The binder covered a surface of a copper-transporting P-type ATPase made of β-strands and their neighbouring loops. Lysines lay along the strands, while the loops supplied several acidic side chains and a hydrophobic pair, a phenylalanine beside a methionine.

The target sequence was: MKKTYKIEVDCANCANLMEDAARKTPGVASATVNFMTQKMNVEFEEGQDPGQVMKAVLKACRKVEPDCEIEL

The binder was a nanobody (VHH) that began as: QLQLVESGGGLVQPGGSLRLSCEASGFTDSDSLMYWYRQAPGKQRELVAFILRRGSTYYADSVKGRFTISRDNAKNTVYLQMNSLRPEDTAIYYCAKLGGSGGDVYDYWGKGTPVTVSS

A model of the two together, with the target as the first chain:
Amino acid sequence: MKKTYKIEVDCANCANLMEDAARKTPGVASATVNFMTQKMNVEFEEGQDPGQVMKAVLKACRKVEPDCEIEL
Amino acid sequence: QLQLVESGGGLVQPGGSLRLSCEASGFTDSDSLMYWYRQAPGKQRELVAFILRRGSTYYADSVKGRFTISRDNAKNTVYLQMNSLRPEDTAIYYCAKLGGSGGDVYDYWGKGTPVTVSS
């Protein structure tokens, strides 16, 4: 299952760090972060609850970019 | 109904200035991301500038130092101040806004406002 989220991130390098953090989060099969469109695309592993996984993704992203936002 | 309405385009000589406006109506999130794009004849639509909810801005290299994006959240309006205009700035200028929430995000586009820079 794939979903697209609004994000806010201030720079392209910051977006790359968020993308890496999302990809490493358990329950995420793949992720992309696009700085120019301010979107995160996430593919979830089979049987995962997107809401719970995305809470973990946001937490992981904020460890690398404390000011980032993902609209859940 | 959700609507984006651009205004302020027109014909201007090289070196001139124009100020574009984009008024958003029907959206529940007045302070979300807003962008300006442009499309010249025979070219793909390209990003010009955007403004984040927190006020941070981004500009394409081709317009840096000449264009300024700004926002009036009380009026649900975003502006593009275009100075030192050049013939290559000739395009239809579009306002865009991200809508939706959770995992369901959509782009909304205005109808465009034409800008012609010519002597």
């Amino acid at each position: 299952m794939k979903k697209t989220y609004k994000i806010e991130v201030d720079c392209a390098n910051c977006a790359n760090l968020m993308e890496d953090a999302a990809r490493k989060t358990p329950g995420v099969a793949s992720a992309t972060v696009n700085f120019m469109t301010q979107k995160m695309n996430v593919e979830f592993e089979e049987g995962q609850d997107p809401g719970q996984v995305m809470k973990a993704v946001l937490k992981a992203c904020r460890k690398v970019e404390p000011d980032c936002e993902i609209e859940l | 109904q959700l609507q984006l309405v651009e205004s302020g385009g027109g014909l201007v000589q090289p070196g001139g200035s124009l100020r574009l406006s984009c008024e958003a109506s029907g959206f529940t999130d007045s302070d979300s991301l807003m962008y300006w794009y442009r499309q010249a004849p025979g070219k793909q639509r390209e990003l010009v500038a955007f403004i984040l909810r927190r006020g941070s801005t981004y500009y394409a290299d081709s317009v840096k130092g000449r264009f300024t994006i700004s926002r009036d959240n009380a009026k649900n309006t975003v502006y593009l101040q275009m100075n030192s205009l050049r013939p290559e700035d000739t395009a239809i200028y579009y306002c865009a806004k991200l809508g939706g929430s959770g995992g369901d995000v959509y782009d909304y586009w205005g109808k465009g406002t034409p800008v012609t820079v010519s002597s």

Residues are numbered sequentially along each chain, without an antibody numbering scheme. All structures were generated by a model, and all effects on binding were predicted from them, not measured.

In the starting complex, the binder's L47, F50 and Y58 gathered around the target's F35 and M36. Binder R53 and R54 in CDR2 reached toward acidic loop residues, and CDR3 ran along target T4 to K6 and met target K39. Each design was built on, and compared with, the working design, meaning the best one up to that point.

The predicted change in binding for G103N, in CDR3, was a large decrease. The glycine's backbone had formed a hydrogen bond with the backbone of target T4, but with asparagine the model could not place the binder confidently. Glycine fits tight spaces and adopts backbone angles that other residues find costly, and either property may have mattered here. The starting sequence remained the working design.

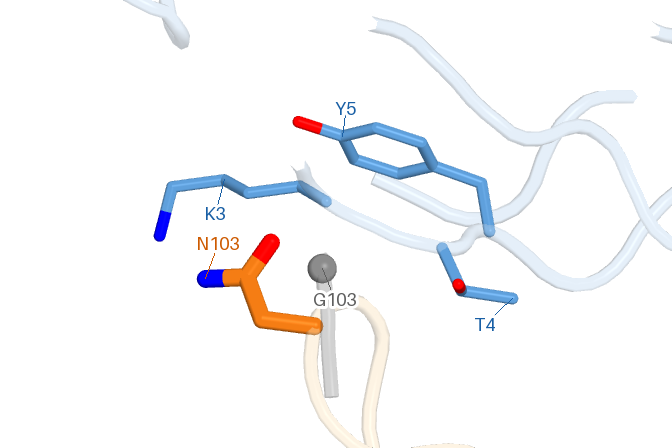
G103N is shown beside target K3, T4 and Y5, with the old side chain gray, the new one orange and target residues blue. The close-ups each come from a single predicted structure, whose polar contacts are dashed; the text goes by what most predictions agree on, which may be fewer bonds.

With L98W introduced in CDR3, the predicted affinity for the target held about steady. Leucine had rested against target K6 and K39, whose long hydrocarbon stems offer a packing surface. Tryptophan kept both contacts and added a hydrogen bond to the backbone of target T37. There seemed to be room for the large ring, but the extra bond brought no clear benefit, and leucine stayed.

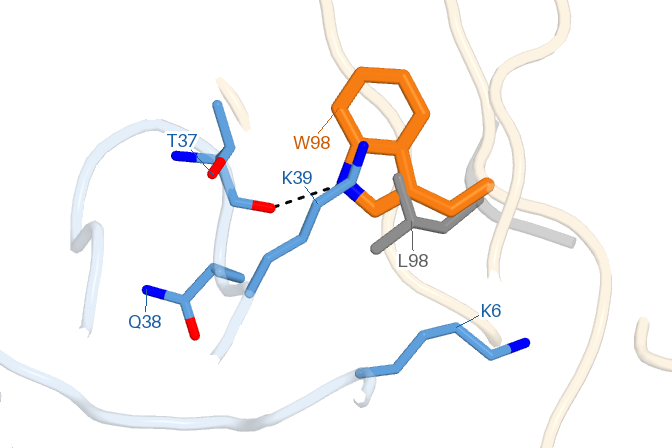
L98W is shown with target K6, T37, Q38 and K39.

Per the model, S101L in CDR3 probably enhanced recognition of the target. Serine and leucine both only grazed target E71, so the local contacts did not explain the gain. Elsewhere, the backbone of binder L33 gained a hydrogen bond to target E8, and binder R53 gained a salt bridge to target E71, while binder G100 lost its backbone bond to target K6. The effect may therefore have been indirect. S101L entered the working design.

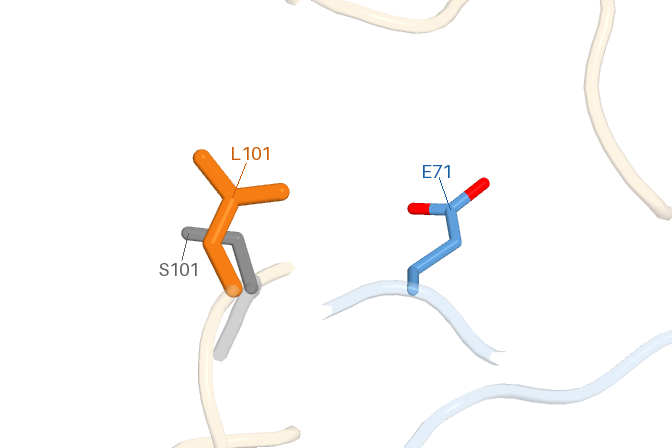
S101L is shown beside target E71.

For D104A, also in CDR3, the computed result was a decrease in binding. Aspartate had lightly touched target K3 and T4, whereas alanine brushed only T4. Binder V105 picked up contact with target K39, but the bond from binder L33 to target E8 disappeared. A negative charge near target K3 may have been useful even without close contact, and the aspartate was retained.

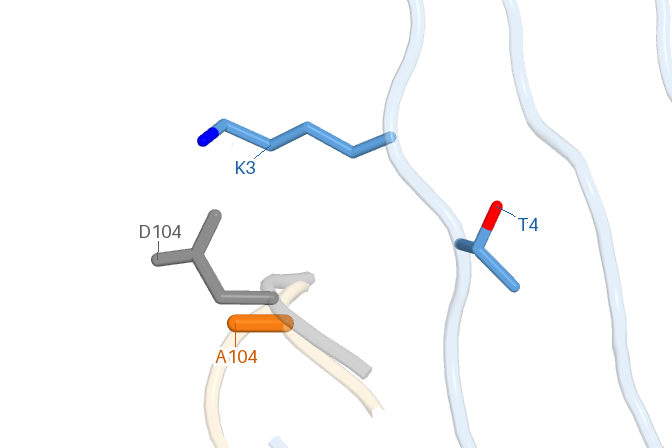
D104A is shown with target K3 and T4.

When L52N was introduced in CDR2, the predicted affinity fell. Leucine had lain against target E8, D10 and Q38. Asparagine hydrogen-bonded to D10 but packed against E8 alone. Binder L33 also lost its bond to E8, binder R54 exchanged a salt bridge with target D67 for a bond to that residue's backbone, and binder G100 regained its bond to target K6. The new polar contacts apparently did not repay the losses, and L52N was dropped.

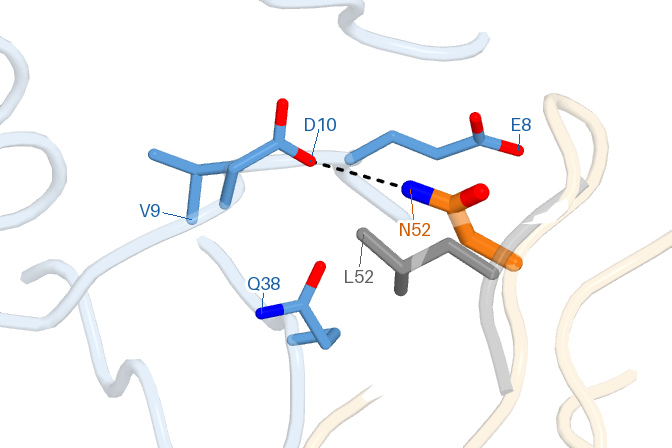
L52N is shown among target E8, V9, D10 and Q38.

The model indicated that G103Q probably impaired recognition severely. In the working design, this glycine skimmed target K3, T4 and Y5, and glutamine left no reliable bound arrangement to inspect. Sparse contacts had evidently not meant that the position was free to vary. Glycine was kept.

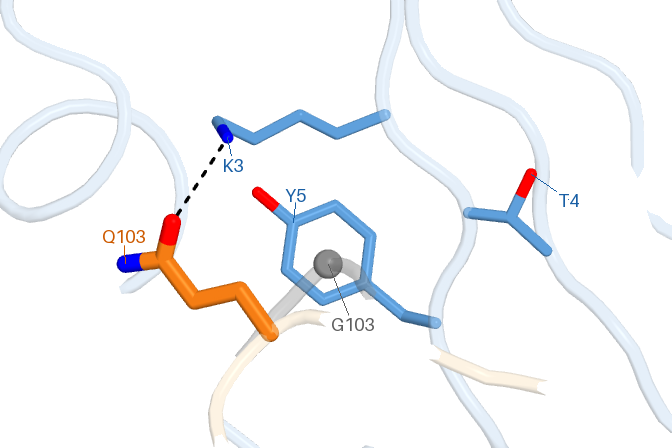
G103Q is shown beside target K3, T4 and Y5.

The predicted change in binding for L101V was essentially none. Leucine's glancing contact with target E71 gave way to a valine with no consistent target contact. This supported the idea that the earlier gain at this CDR3 position had not depended on touching E71. The working design kept L101.

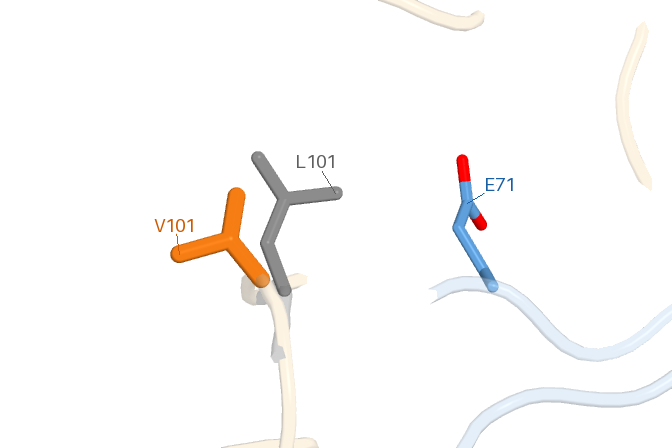
L101V is shown with target E71.

With G103D in place, the expected affinity fell sharply. Where glycine had lightly met target K3, T4 and Y5, aspartate yielded no trustworthy complex, although an acid might have seemed a match for the nearby lysine. Since neutral and charged replacements fared alike, space or backbone shape was a likelier constraint than charge. G103 again stayed.

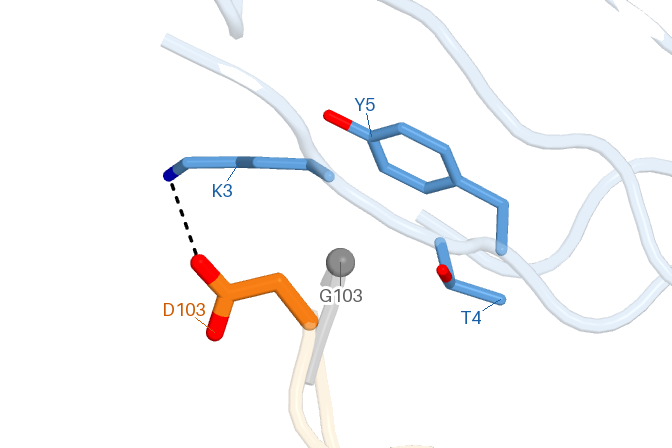
G103D is shown next to target K3, T4 and Y5.

According to the model, D29Y in CDR1 probably weakened recognition a great deal. The aspartate had formed a salt bridge with target K6, and the tyrosine variant could not be positioned with confidence. Although D29 had also been seen near the like-charged target E71, its pairing with the lysine may have outweighed that repulsion, or the ring may have been too bulky. The mutation was discarded.

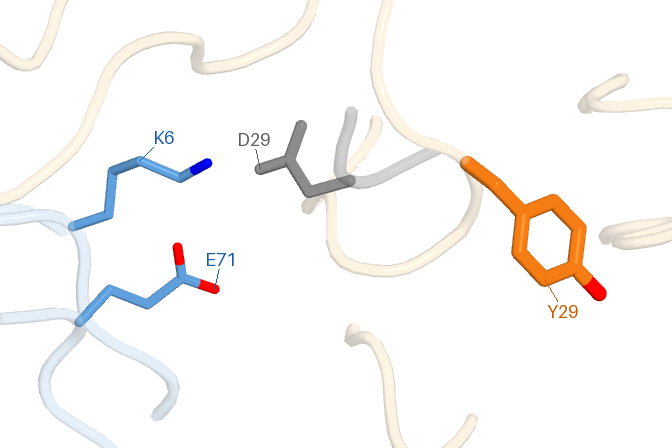
D29Y is laid onto the earlier design's pose, beside target K6 and E71.

For L98T, the computed change was an increase in binding. Like leucine, threonine packed against target K6 and K39 and hydrogen-bonded to K6 through its backbone. The differences lay elsewhere: binder L33 and L52 gained packing against target E8 and V9, respectively, while binder V105 left target Y5 and K6, and binder K97 came near the like-charged K6. The smaller, β-branched residue may have let CDR3 settle differently, though these mixed shifts gave no clear cause. L98T was carried forward.

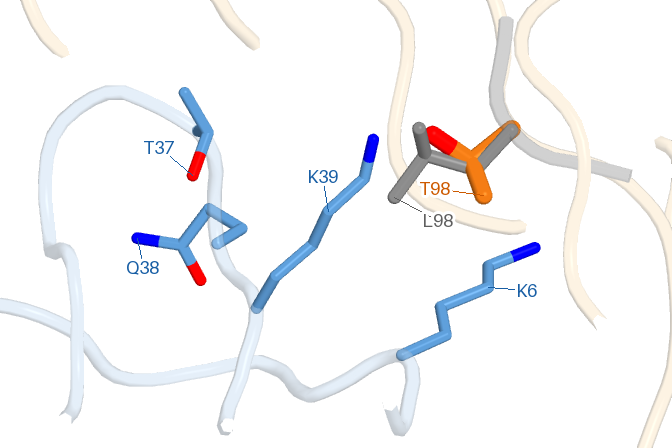
L98T is shown with target K6, T37, Q38 and K39.

With L33V and Y35F introduced together in CDR1, the predicted affinity rose. Valine preserved the backbone hydrogen bond to target E8 and the contact with target Q38, but no longer packed against E8. Phenylalanine, lacking tyrosine's hydroxyl, gave up a hydrogen bond to the backbone of target T37 and lay against both T37 and Q38. Compact nonpolar side chains may have suited this patch, but neither mutation could be credited alone. Both joined the working design.

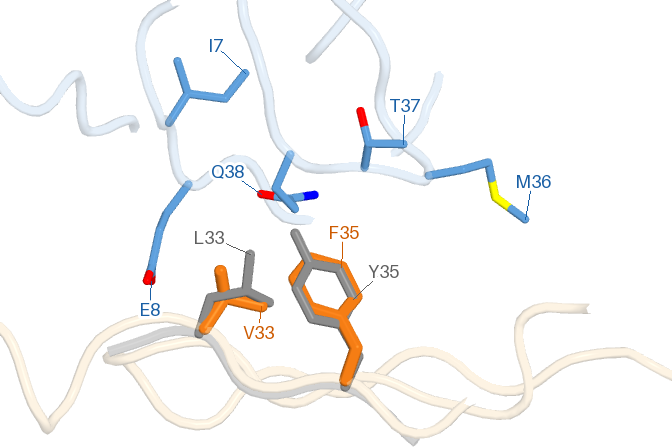
L33V and Y35F are shown with target I7, E8, M36, T37 and Q38.

Per the model, L52R probably caused a large loss of recognition. Arginine retained leucine's packing against target E8 and D10 and bonded to the backbone of target V9, but abandoned target Q38. Among other shifts, binder S32 and V33 lost their hydrogen bonds to target K6 and E8, while binder R54 gained a salt bridge to target E69. The long side chain may have disturbed the seating of CDR1. Leucine remained.

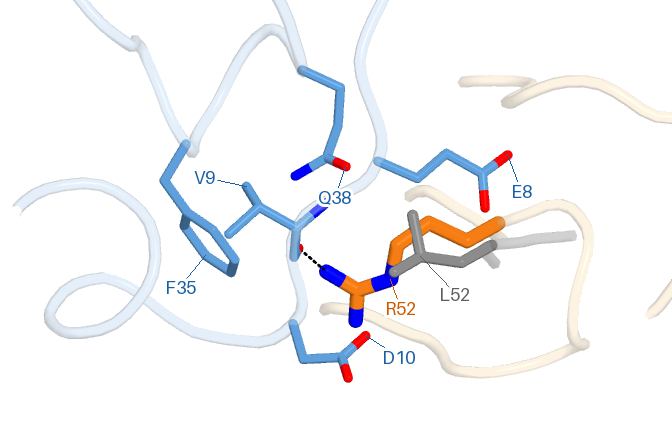
L52R is shown among target E8, V9, D10, F35 and Q38.

The predicted effect of L52K on binding was a steep decrease. Lysine formed a salt bridge with target D10 and a hydrogen bond to the backbone of target V9, yet of leucine's three packing partners it kept only E8. The hydrogen bonds from binder S32 and V33 vanished again. Matching a nearby charge seemed a poor substitute for leucine's fit, and the design was set aside.

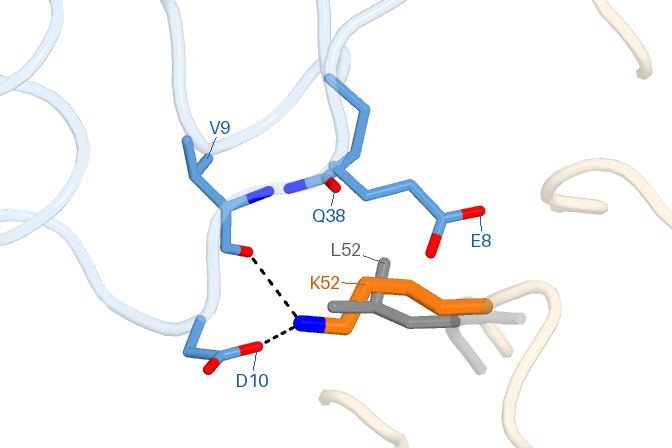
L52K is shown with target E8, V9, D10 and Q38.

Once D107W was introduced in CDR3, the modelled affinity dropped far below that of the working design. Aspartate had made a salt bridge with target K39, whereas tryptophan leaned against target T37 and K39. Binder T98 lost its contact with K39, although binder V105 regained target Y5 and K6. Added packing apparently could not replace the charge pair, and D107 was kept.

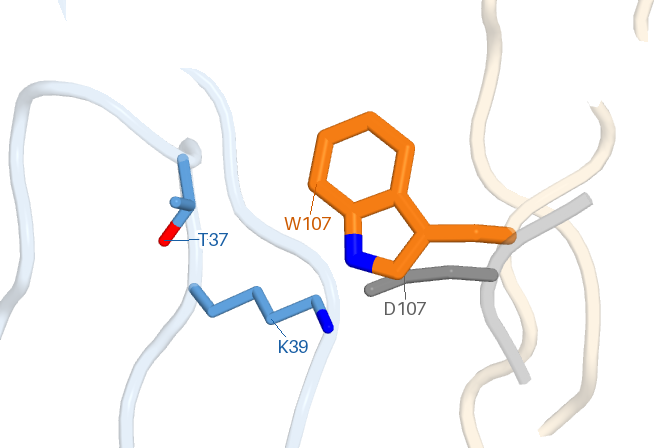
D107W is shown beside target T37 and K39.

By the model's estimate, L52G probably damaged recognition badly. Removing the side chain reduced packing against target E8, D10 and Q38 to a faint touch on E8, and binder V33 lost its backbone bond to that residue. New contacts from binder R54 to target E69 and from binder V105 to target K6 did not appear to offset the gap. The working design was unchanged.

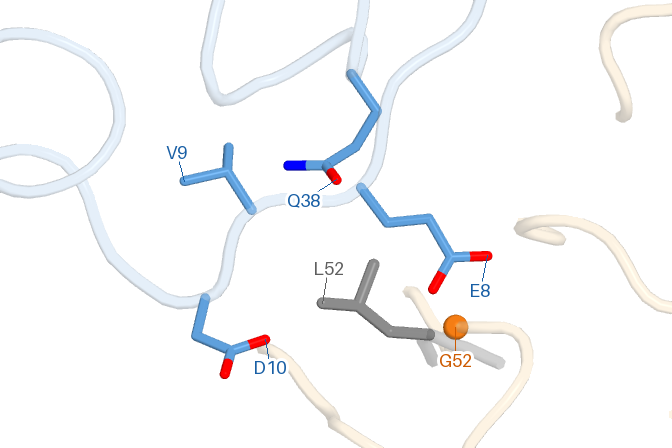
L52G is shown near target E8, V9, D10 and Q38.

For the CDR2 pair L52F and Y58R, the prediction was a large decrease in binding. Phenylalanine kept all of leucine's partners and added target V9. Tyrosine had covered target F35 and M36, whereas arginine kept F35, lost M36 and bonded to the backbone of target D10. Binder R54 also stopped packing against target D67. Poorer coverage of the hydrophobic patch or crowding at binder position 52 could have been responsible, and neither mutation was adopted.

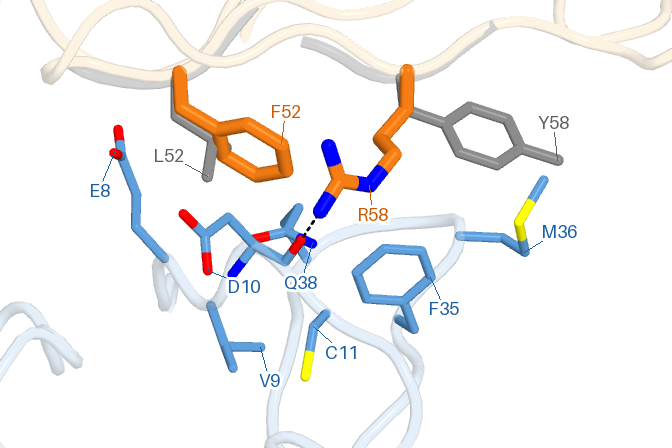
L52F and Y58R are shown with target E8 to C11, F35, M36 and Q38.

With L52H and Y58R combined, the computed affinity fell steeply. Histidine packed against leucine's partners plus target V9, and hydrogen-bonded to target D10, Q38 and the V9 backbone. Arginine again met target F35 without M36, and binder S32 and V33 lost their hydrogen bonds. Polar groups must shed water to pair at an interface, so the new bonds may have earned little. Because Y58R was never tried alone, its share remained unknown. Both mutations were left out.

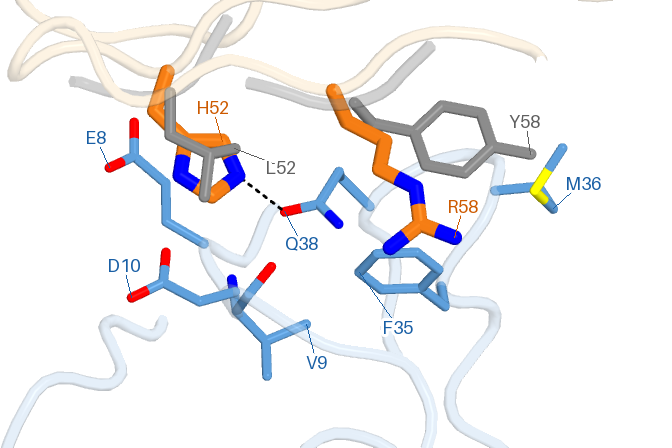
L52H and Y58R are shown with target E8 to D10, F35, M36 and Q38.

The model suggested that V105S with D107I, both in CDR3, probably impaired recognition greatly. Valine had rested on target T4 and aspartate had paired with target K39, but the double mutant gave no dependable complex. Losing the salt bridge was a plausible cause, in line with D107W, though the serine could also have contributed. Neither was carried forward.

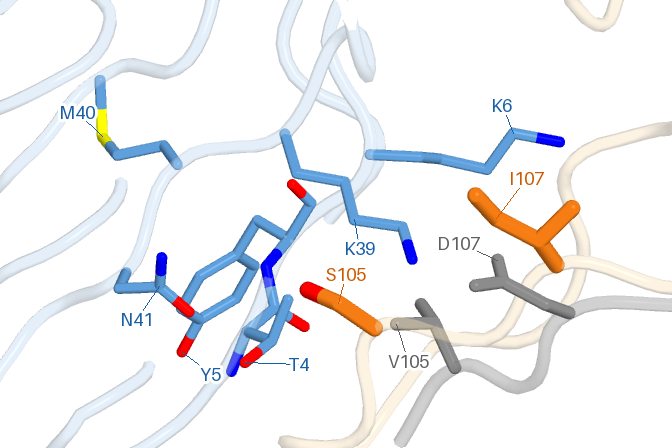
V105S and D107I are laid onto the earlier design's pose, near target T4 to K6 and K39 to N41.

The best design overall carried L33V, Y35F, L98T and S101L. It was predicted to bind far better than the starting nanobody, and its interface was modelled with confidence.

Its sequence was: QLQLVESGGGLVQPGGSLRLSCEASGFTDSDSVMFWYRQAPGKQRELVAFILRRGSTYYADSVKGRFTISRDNAKNTVYLQMNSLRPEDTAIYYCAKTGGLGGDVYDYWGKGTPVTVSS

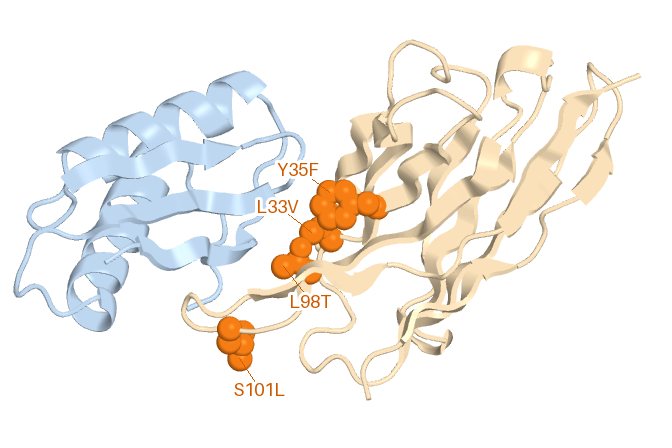
The whole final complex is shown with the target pale blue, the binder pale orange and side chains that differ from the start as orange spheres.

Taken together, the predictions favored a binder that met the target's lysines with acids: D29 for target K6, D104 for target K3 and D107 for target K39. Binder R53 and R54 answered the acidic loop of target D67, E69 and E71, while binder L47, F50 and Y58 covered target F35 and M36, although none of these five binder residues was varied alone. At binder position 52, leucine against target E8, D10 and Q38 was preferred to every replacement tried.

The predictions also favored valine and phenylalanine together at binder positions 33 and 35 beside target Q38, threonine at 98 against target K6 and K39, leucine or valine at 101, and glycine at 103 beside the target strand. They argued against removing the three acids, giving position 103 an amide or acidic side chain, and making position 52 polar, positively charged or empty. Designs bearing Y58R fared poorly too. On this surface, a new hydrogen bond or salt bridge did not improve predicted binding when it came at the expense of the existing fit.